The target was Photosystem II extrinsic protein V from Limnospira maxima.

Target sequence: LTEELRTFPINAQGDTAVLSLKEIKKGQQVFNAACAQCHALGVTRTNPDVNLSPEALALATPPRDNIAALVDYIKNPTTYDGFVEISELHPSLKSSDIFPKMRNISEDDLYNVAGYILLQPKVRGEQWG

Starting antibody Fv, with VH and VL each numbered sequentially: VH: EVQLVQSGAEVKKPGASVKVSCKASGYNFLGVFMHWVRQAPGQGLEWIGYIFLFFGAPTYRRKFQGRVTMTADTSTSTVYMELSSLRSEDTAVYYCARETFEIPGFDYWGQGTLVTVSS VL: DVQVTQSPSSLSASVGDRVTITCRSSQSIDDLGGTNLLSWYLHKPGKAPQLLIYEASNRASGVPDRFSGSGSGTDFTLTISSLQPEDFATYYCQQNFGLPFTFGQGTKVEIK

Co-folded model of the target and the binder:
């Protein structure tokens, strides 16, 4: 994994950050533990009409195609159109009583899993999403 | 106590349709995935698809796309699988099976419904 | 599609024997962004399948301690440490990592 591949937008303003190999590995561990049941290979098993492809993330409301937006989503999950909070149906920090796999997720973990999600289309192409 | 109770055996002719029901009790009906799996005589288990009950959004294995429809009736806590354009190779026992967020596996199964397709 | 292949297809064993069944996936489950989303089921004629193991190594509720699962990536194992008379059945592994979900062809365990 080159440094270029590990460079991601961190906000909507176009700022970027590089995640280390250790941060990517930690993001993979978080994804596998908390996300993969529904999102393995970048799908969304609860709503197959949307997925984790770059195109689907960019078209979400608000767009979820940067690290800060993905971190915000995991804290405050909504429907794809942004109108309805869904923490009772989607794992989040707010709903860790329903989703115990979320209980030990730190701010660093959220940053790392967001980077891992953004990495996957770069290395897997259309097999992701 | 979690229970999945399926409708009874069906005998159908080729080209007909069959609709199998799976009535759920003992848990929150909407917050789970309901899968359908079949086993033809002398064969292994074959996954057909699932429906996520809160959104009513099904996903089907490609070989069944266009012939299978999965629906739910929340007022009766019942999931349905309809298979159309039946062929003799569709003869099988059909099972519904539950998957939850806590247990990513099929932890409870219906008793099975034998569907026989013969001329 | 991710395929899973079981070995052996059948076996005969005595009560008290240690039995091992393997399941090999055509793709590494870990490398596709998922965990070890692999399940094991027991299936007896005329009965519904029964979940034994989920996530490769977690015993489902009510499953006796003699059943254990292990493995990661492409190679997974179900072990029965001391076979009991009620354990004769067909055992299936299932990958529930990638759509479509797929089952192994089954392993028939016969008790002599």
């Amino acid at each position: 994994l080159t440094e270029e591949l590990r460079t991601f937008p961190i906000n909507a303003q176009g700022d970027t950050a590089v995640l280390s190999l250790k941060e990517i590995k930690k993001g993979q561990q978080v994804f596998n533990a908390a996300c993969a049941q529904c999102h393995a290979l970048g799908v969304t098993r609860t709503n197959p009409d949307v997925n984790l492809s770059p195109e689907a993330l960019a078209l979400a409301t608000p767009p979820r195609d940067n690290i800060a937006a993905l971190v915000d989503y995991i804290k405050n999950p909504t429907t794809y159109d942004g109108f309805v909070e869904i923490s009772e149906l989607h794992p989040s920090l707010k709903s860790s009583d329903i989703f115990p796999k979320m209980r030990n997720i730190s701010e660093d973990d959220l940053y790392n899993v967001a980077g891992y999600i953004l990495l996957q289309p770069k290395v897997r192409g259309e097999q992701w999403g | 106590e979690v229970q999945l109770v399926q409708s009874g055996a069906e005998v159908k002719k080729p080209g007909a349709s069959v609709k199998v029901s799976c009535k759920a009790s003992g848990y929150n009906f909407l917050g789970v995935f309901m899968h359908w799996v079949r086993q033809a005589p002398g064969q292994g288990l074959e996954w057909i698809g699932y429906i996520f009950l809160f959104f009513g959004a099904p996903t089907y294995r490609r070989k069944f796309q266009g012939r299978v429809t999965m629906t739910a009736d929340t007022s009766t806590s019942t999931v349905y699988m309809e298979l159309s354009s039946l062929r003799s190779e569709d003869t099988a026992v059909y099972y519904c099976a539950r998957e939850t967020f806590e247990i990513p596996g099929f932890d409870y199964w219906g008793q099975g419904t034998l569907v026989t397709v013969s001329s | 599609d991710v395929q899973v292949t079981q070995s052996p297809s059948s076996l005969s064993a005595s009560v008290g024997d240690r039995v091992t069944i393997t399941c090999r996936s055509s793709q590494s489950i870990d490398d596709l962004g998922g965990t070890n989303l692999l399940s094991w089921y027991l299936h007896k004629p005329g009965k519904a399948p029964q979940l034994l193991i989920y996530e490769a190594s977690n015993r489902a509720s009510g499953v006796p301690d003699r059943f254990s699962g292990s493995g990661s990536g492409t190679d997974f194992t179900l072990t029965i440490s001391s076979l009991q008379p009620e354990d004769f059945a067909t055992y299936y592994c299932q990958q529930n990592f990638g759509l479509p979900f797929t089952f192994g062809q089954g392993t028939k365990v016969e008790i002599k």

All structures and effects below came from a structure prediction model, not from measurement, and real binding may differ.

The first design had serine in place of VL Asp30 and glycine in place of VL Leu32, both in CDR-L1. The predicted effect was neutral, and the starting sequence remained the current lead. The leucine's packing against target Leu41 gave way to a hydrogen bond from the glycine backbone to target Gln28, perhaps an even trade. The serine, like the aspartate, only grazed the target.

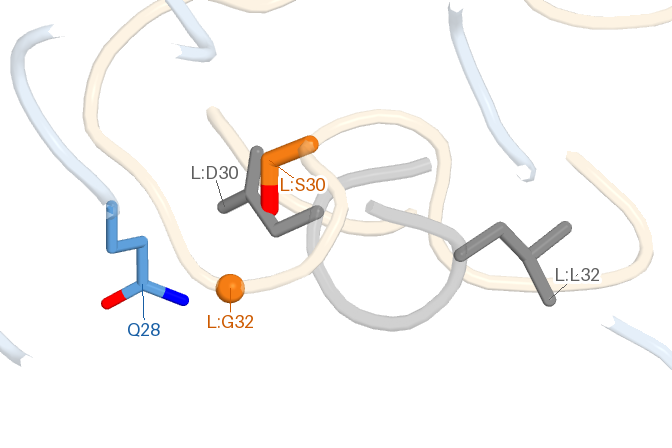
Serine in place of VL Asp30 and glycine in place of VL Leu32 with target Gln28, the old binder overlaid on the new pose (old side chains gray, new orange, target blue). Throughout, dashed lines are the polar contacts of just the one model drawn; the text goes by what most predictions agree on, which may be fewer bonds.

Tyrosine in place of VH Phe55, with aspartate in place of VL Gly34, left the modelled interface about as good as before. The CDR-H2 tyrosine rested against target Asn47, and the aspartate formed a salt bridge with target Arg124. VL Leu37, however, lost its packing on target Ala36, possibly offsetting these gains. Neither mutation was kept.

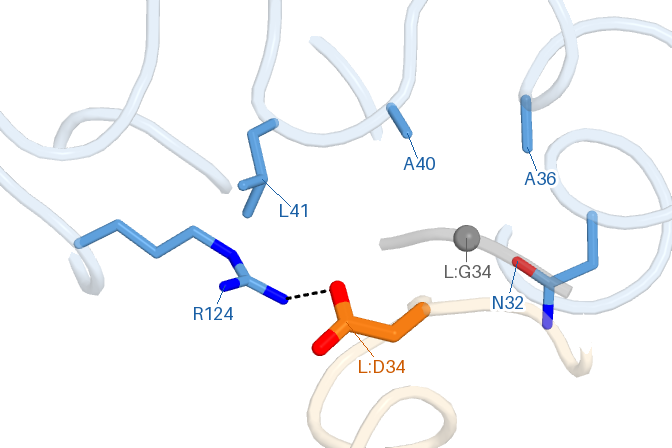
Aspartate in place of VL Gly34, with target Asn32, Ala36 and Arg124.

With serine in place of VL Asp30 and tyrosine in place of VL Phe97, the modelled interface deteriorated. The serine made no stable contact, while the CDR-L3 tyrosine covered target Ala40 and Leu41 just as phenylalanine had. Since the serine had been tolerated earlier, the likelier cause was the added hydroxyl beside these nonpolar residues.

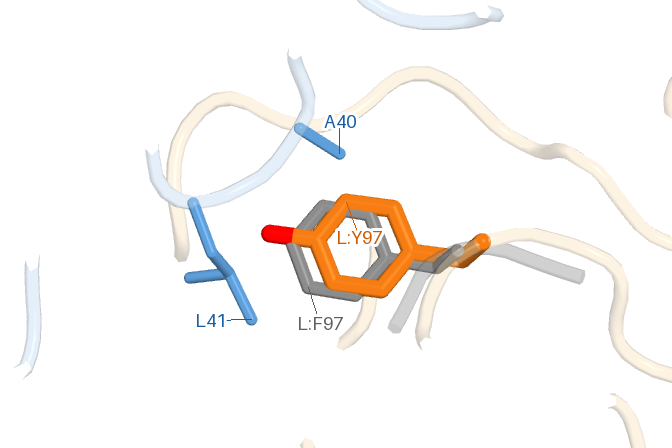
Tyrosine in place of VL Phe97, with target Ala40 and Leu41.

A design with glutamate in place of VH Phe52 and glutamine in place of VL Asp30 was far less likely to bind, by the model, and could not be placed reliably on the target. The phenylalanine had packed against target Thr46, whereas the aspartate was peripheral. Putting a charge where a ring had packed was the more plausible source of damage.

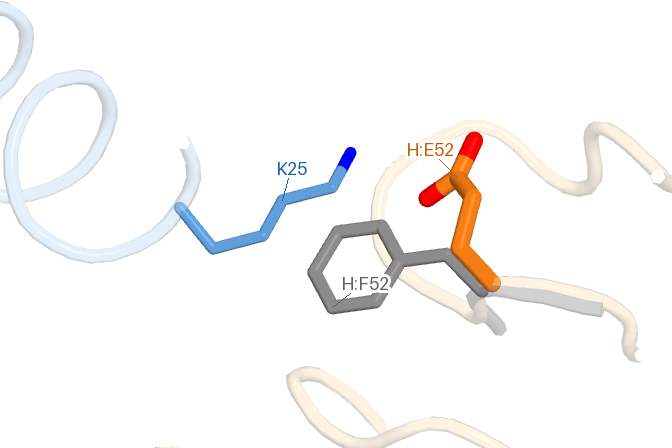
Glutamate in place of VH Phe52 with target Lys25, the old binder overlaid on the new pose.

Combining tyrosine in place of VH Phe55 with glutamate in place of VL Asp31 made no appreciable difference to the prediction. The tyrosine only brushed target Thr46, Ile86 and Leu89. The glutamate repeated the aspartate's backbone hydrogen bond to target Arg124, so its extra length went unused here. The current lead stood.

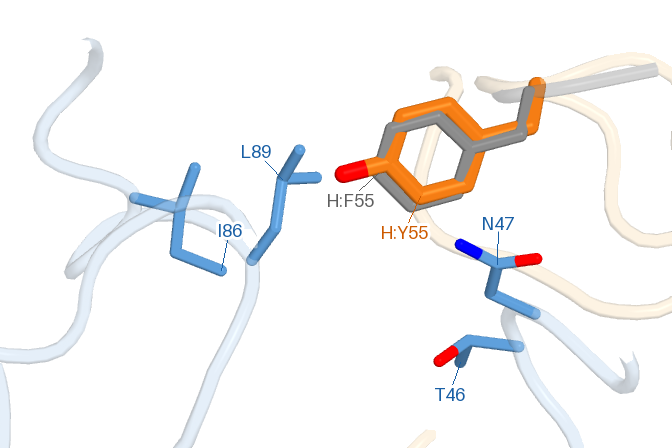
Tyrosine in place of VH Phe55, with target Thr46, Asn47, Ile86 and Leu89.

With tyrosine in place of VH Phe55 and glycine in place of VL Leu32, the modelled interface improved slightly, and this design became the current lead. The tyrosine lightly touched target Thr46 and Ile86. The glycine gave up the leucine's packing on target Leu41 but made a backbone hydrogen bond to target Lys25, while the VL Asp31 backbone bonded to target Gln28. Glycine's flexibility may have helped the loop settle, although neither mutation was tested alone.

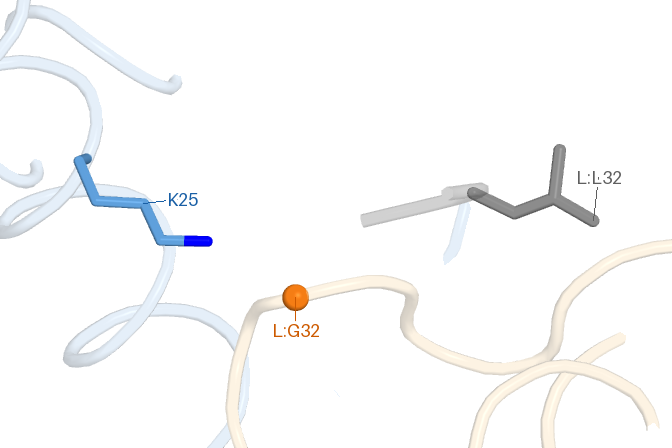
Glycine in place of VL Leu32 with target Lys25, the old binder overlaid on the new pose.

The predicted effect of asparagine in place of VH Glu99 and isoleucine in place of VL Leu37 was strongly negative, leaving no dependable model of the complex. The CDR-H3 glutamate had formed a hydrogen bond with target Gln37 and a salt bridge with target Arg45. Neutral asparagine could not preserve that charge pair, which probably mattered, though isoleucine may also have disturbed the leucine's former fit against target Ala36.

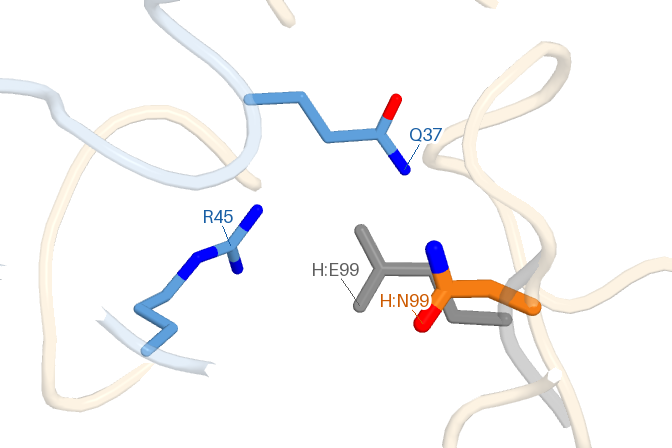
Asparagine in place of VH Glu99, with target Gln37 and Arg45.

Glycine in place of VL Asp30 and glutamate in place of VL Asp31 gave a design about as likely to bind as the current lead, by the model. This time the glutamate formed a salt bridge with target Arg124. The aspartate's backbone bond to target Gln28 was gone, however, as was the packing of VL Leu37 on target Ala36. The pair was not retained.

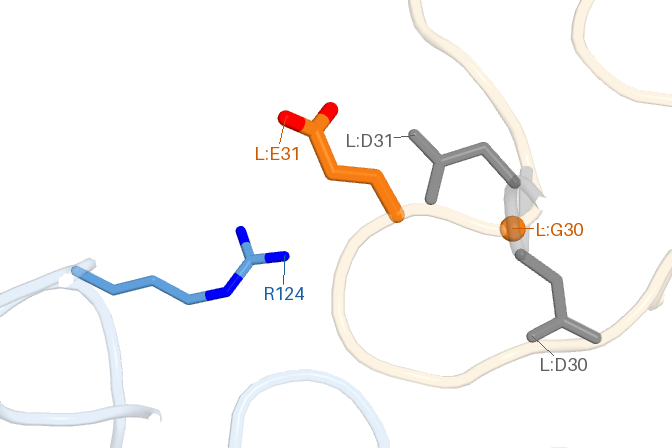
Glycine in place of VL Asp30 and glutamate in place of VL Asp31 with target Arg124, the old binder overlaid on the new pose.

With threonine in place of VH Phe33 and isoleucine in place of VH Phe52, the modelled interface deteriorated sharply, and the binder's position became uncertain. VH Phe33 had lain against target Cys38, Arg45 and Thr46, with VH Phe52 also meeting that threonine. Smaller, branched side chains presumably could not replace the broad ring faces, but the individual costs were not separable.

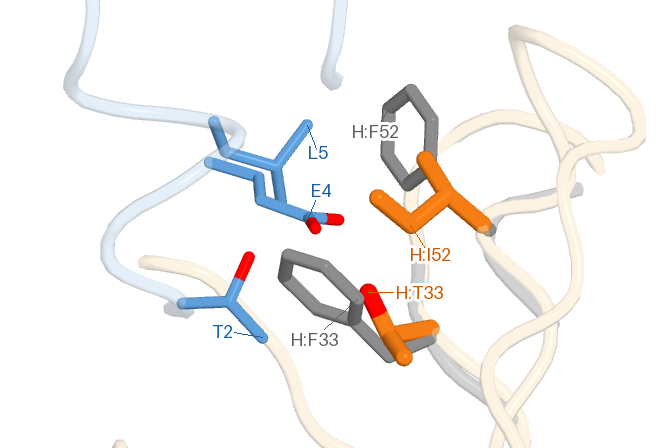
Threonine in place of VH Phe33 and isoleucine in place of VH Phe52 with target Thr2, Glu4 and Leu5, the old binder overlaid on the new pose.

Glutamine in place of VL Gly32 and threonine in place of VL Gly34 had a neutral predicted effect and were not carried forward. The glutamine packed against target Gln28, replacing the backbone bond to target Lys25, and the threonine hydrogen-bonded to target Asn32. This polar stretch of target helix seemed to accept several loop arrangements about equally.

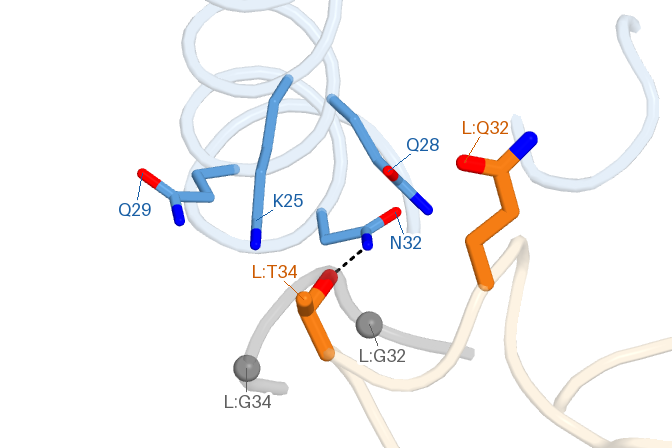
Glutamine in place of VL Gly32 and threonine in place of VL Gly34, with target Lys25, Gln28, Gln29 and Asn32.

For threonine in place of VH Asn28 together with tyrosine in place of VL Thr35, the predicted effect was negative. VH position 28 made no lasting contact in either form. The tyrosine reached beyond target Asn32 to Ala33, but VL Leu37 lost target Ala36 and VH Phe101 lost target Thr46. The bulky ring may have shifted the fit, at a cost that new contacts elsewhere did not repay.

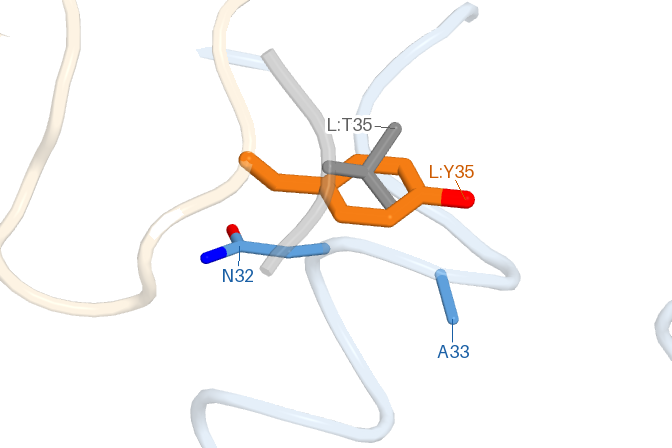
Tyrosine in place of VL Thr35, with target Asn32 and Ala33.

Asparagine in place of VH Phe52 and leucine in place of VL Gly32 made the antibody less likely to bind, by the model. The asparagine stayed against target Thr46 and hydrogen-bonded to its backbone, while the leucine packed against target Leu41 and Arg124. Yet VH Phe33 lost target Cys38, and VH Phe101 lost target Phe99. The hydrogen bond may have been a poor exchange for aromatic packing, though removing the glycine could also have contributed.

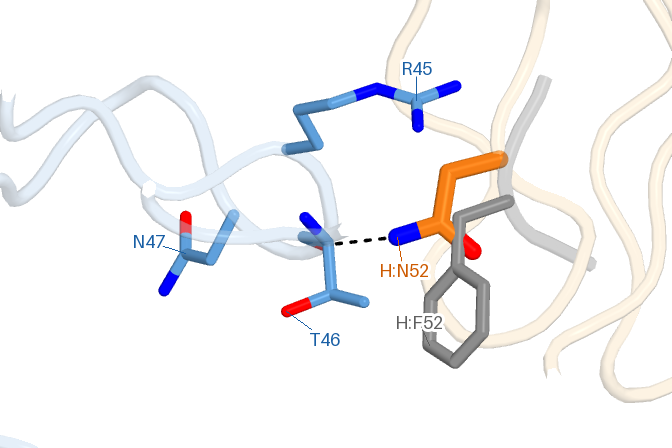
Asparagine in place of VH Phe52, with target Arg45, Thr46 and Asn47.

With histidine in place of VH Phe54 and asparagine in place of VL Glu55, the modelled interface held level, and the current lead was unchanged. Histidine kept a ring against target Leu89. The asparagine lost the salt bridge to target Lys101, which instead bonded to the backbone of VH Phe101. That charge pair therefore appeared replaceable.

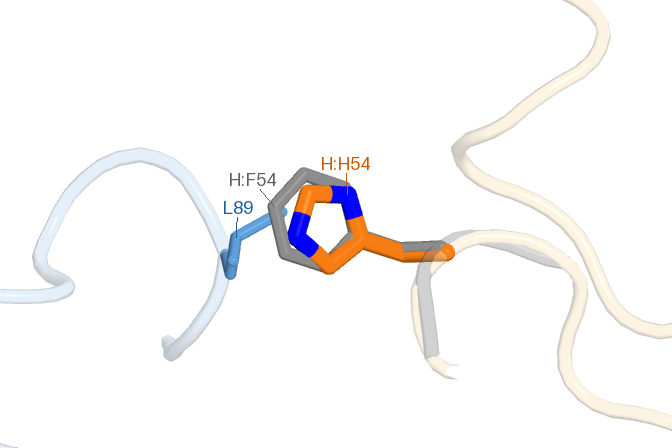
Histidine in place of VH Phe54, with target Leu89.

Leucine in place of VH Gly31 and glutamate in place of VL Asp31 had a positive predicted effect, and both entered the current lead. The leucine just reached target Leu89, where glycine had made no stable contact. The glutamate kept the backbone bond to target Gln28, hydrogen-bonded to target Tyr116, and lay against target Arg124 in a salt bridge. Its longer reach plausibly helped, but it had brought no net gain in earlier pairings, so the leucine or the combination may have mattered.

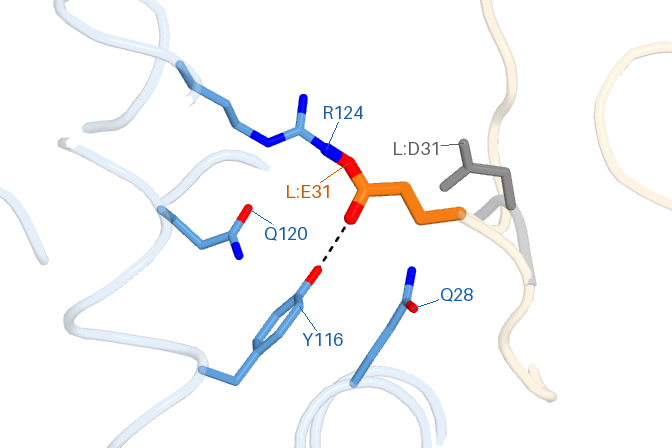
Glutamate in place of VL Asp31, with target Gln28, Tyr116, Gln120 and Arg124.

Tryptophan in place of VH Glu99 and leucine in place of VH Pro104 caused the modelled interface to deteriorate severely, with no trustworthy arrangement remaining. Both original residues had contacted target Gln37, and the glutamate had paired with target Arg45. Losing that charge was again a likely cause, perhaps compounded by crowding from the larger side chains.

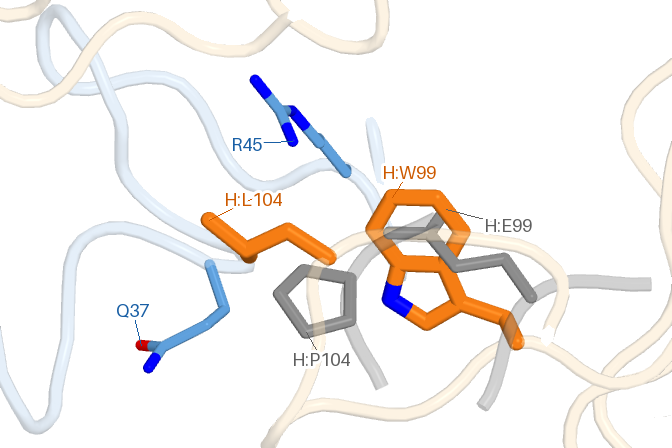
Tryptophan in place of VH Glu99 and leucine in place of VH Pro104, with target Gln37 and Arg45.

A design with tyrosine in place of VH Phe54 and phenylalanine in place of VL Leu37 was more likely to bind, by the model, and became the current lead. The tyrosine preserved packing on target Leu89. The new phenylalanine covered target Gln37 as well as Ala36, and VL Thr35 gained a backbone bond to target Asn32. Broader coverage of the target helix offered a reasonable explanation, although the tyrosine's share was unknown.

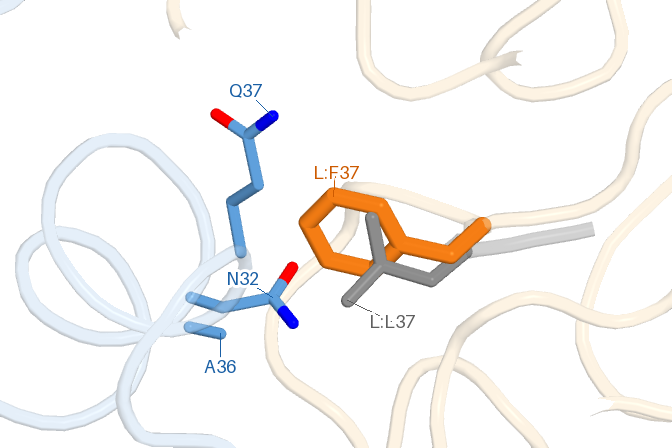
Phenylalanine in place of VL Leu37, with target Asn32, Ala36 and Gln37.

Threonine in place of VH Ala57 and serine in place of VL Asp30 left the prediction essentially unchanged and were not kept. The threonine added a hydrogen bond to the backbone of target Thr46. Meanwhile, VL positions 30, 34 and 35 lost hydrogen bonds to target Asn32 as VL Glu31 gained one, so gains and losses may have cancelled.

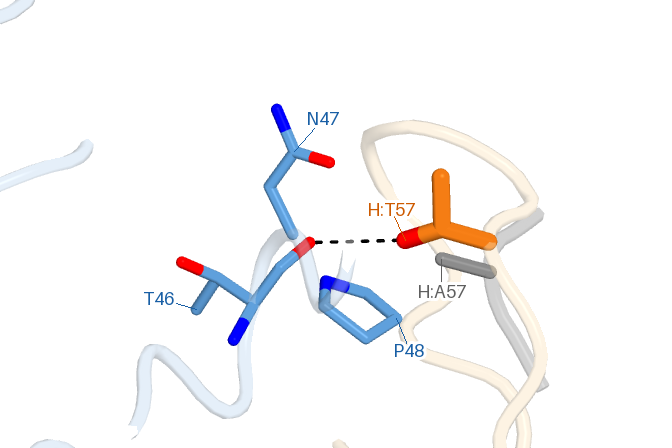
Threonine in place of VH Ala57, with target Thr46, Asn47 and Pro48.

When threonine in place of VH Ala57 was paired with threonine in place of VH Pro58, the predicted effect was again neutral. VH Thr57 bonded to the target Thr46 backbone and packed against target Asn47 and Pro48, while VH position 58 still only skimmed that proline. VL Thr35 lost a hydrogen bond to target Asn32. The added contacts were not enough to displace the current lead.

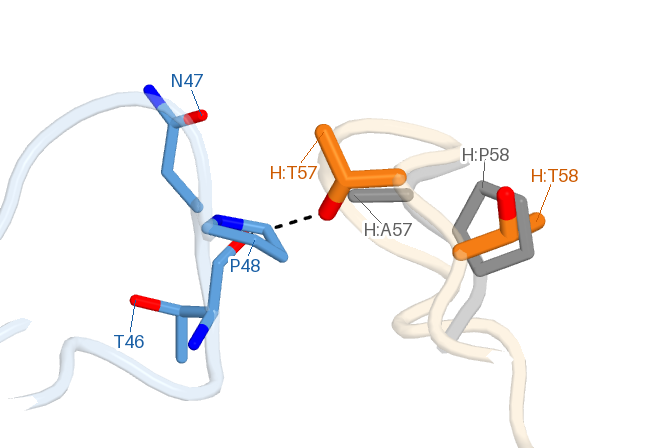
Threonines in place of VH Ala57 and VH Pro58, with target Thr46, Asn47 and Pro48.

With threonine in place of VH Ala57 and tyrosine in place of VL Phe97, the modelled interface deteriorated. The threonine bonded to target Thr46 as before, and the tyrosine still met target Ala40 and Leu41, but VL Asp30 and Thr35 lost contacts with target Asn32. Both designs containing this tyrosine had fared worse alongside otherwise tolerated mutations, suggesting that its hydroxyl suited the nonpolar patch poorly.

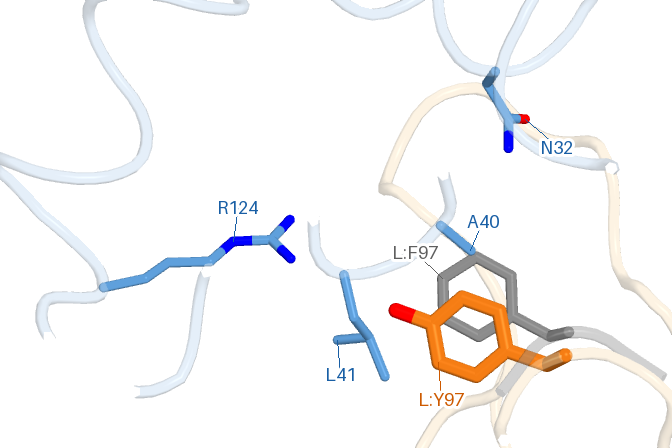
Tyrosine in place of VL Phe97, with target Asn32, Ala40, Leu41 and Arg124.

The best design overall carried VH Leu31, Tyr54 and Tyr55 with VL Glu31, Gly32 and Phe37. By the model, it was far more likely to bind than the starting antibody, and its interface was predicted with confidence.

Its sequence was: VH: EVQLVQSGAEVKKPGASVKVSCKASGYNFLLVFMHWVRQAPGQGLEWIGYIFLYYGAPTYRRKFQGRVTMTADTSTSTVYMELSSLRSEDTAVYYCARETFEIPGFDYWGQGTLVTVSS VL: DVQVTQSPSSLSASVGDRVTITCRSSQSIDEGGGTNFLSWYLHKPGKAPQLLIYEASNRASGVPDRFSGSGSGTDFTLTISSLQPEDFATYYCQQNFGLPFTFGQGTKVEIK

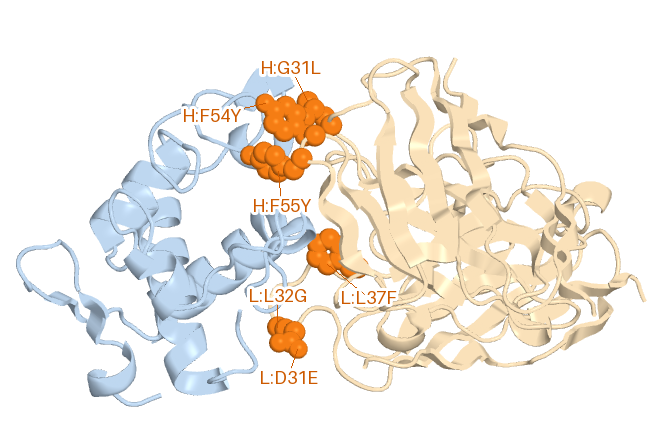
The final complex, with the target pale blue, the binder pale orange and side chains that differ from the start as orange spheres.

The predictions favored a binder that met target Gln37, Arg45 and Thr46 with an acid among aromatic rings. VH Glu99 supplied the charge, while VH Phe33, Tyr50 and Phe52 and VL Phe101 packed around the arginine and threonine. They also favored phenylalanine at VL 97 against target Ala40 and Leu41, and a ring at VH 54 against target Leu89, where phenylalanine, histidine and tyrosine were all accommodated.

The gains came in pairs: tyrosine at VH 55 with flexible glycine at VL 32; leucine at VH 31 with glutamate at VL 31, reaching target Arg124; and tyrosine at VH 54 with phenylalanine at VL 37, spanning target Ala36 and Gln37. VL positions 30, 34 and 55 tolerated change, and an extra hydrogen bond or salt bridge often brought no predicted benefit.

Although every mutation had a partner, the predictions argued against removing the charge at VH 99, replacing the rings at VH 33 and 52, adding a hydroxyl at VL 97, or introducing bulk at VL 35 or VH 104.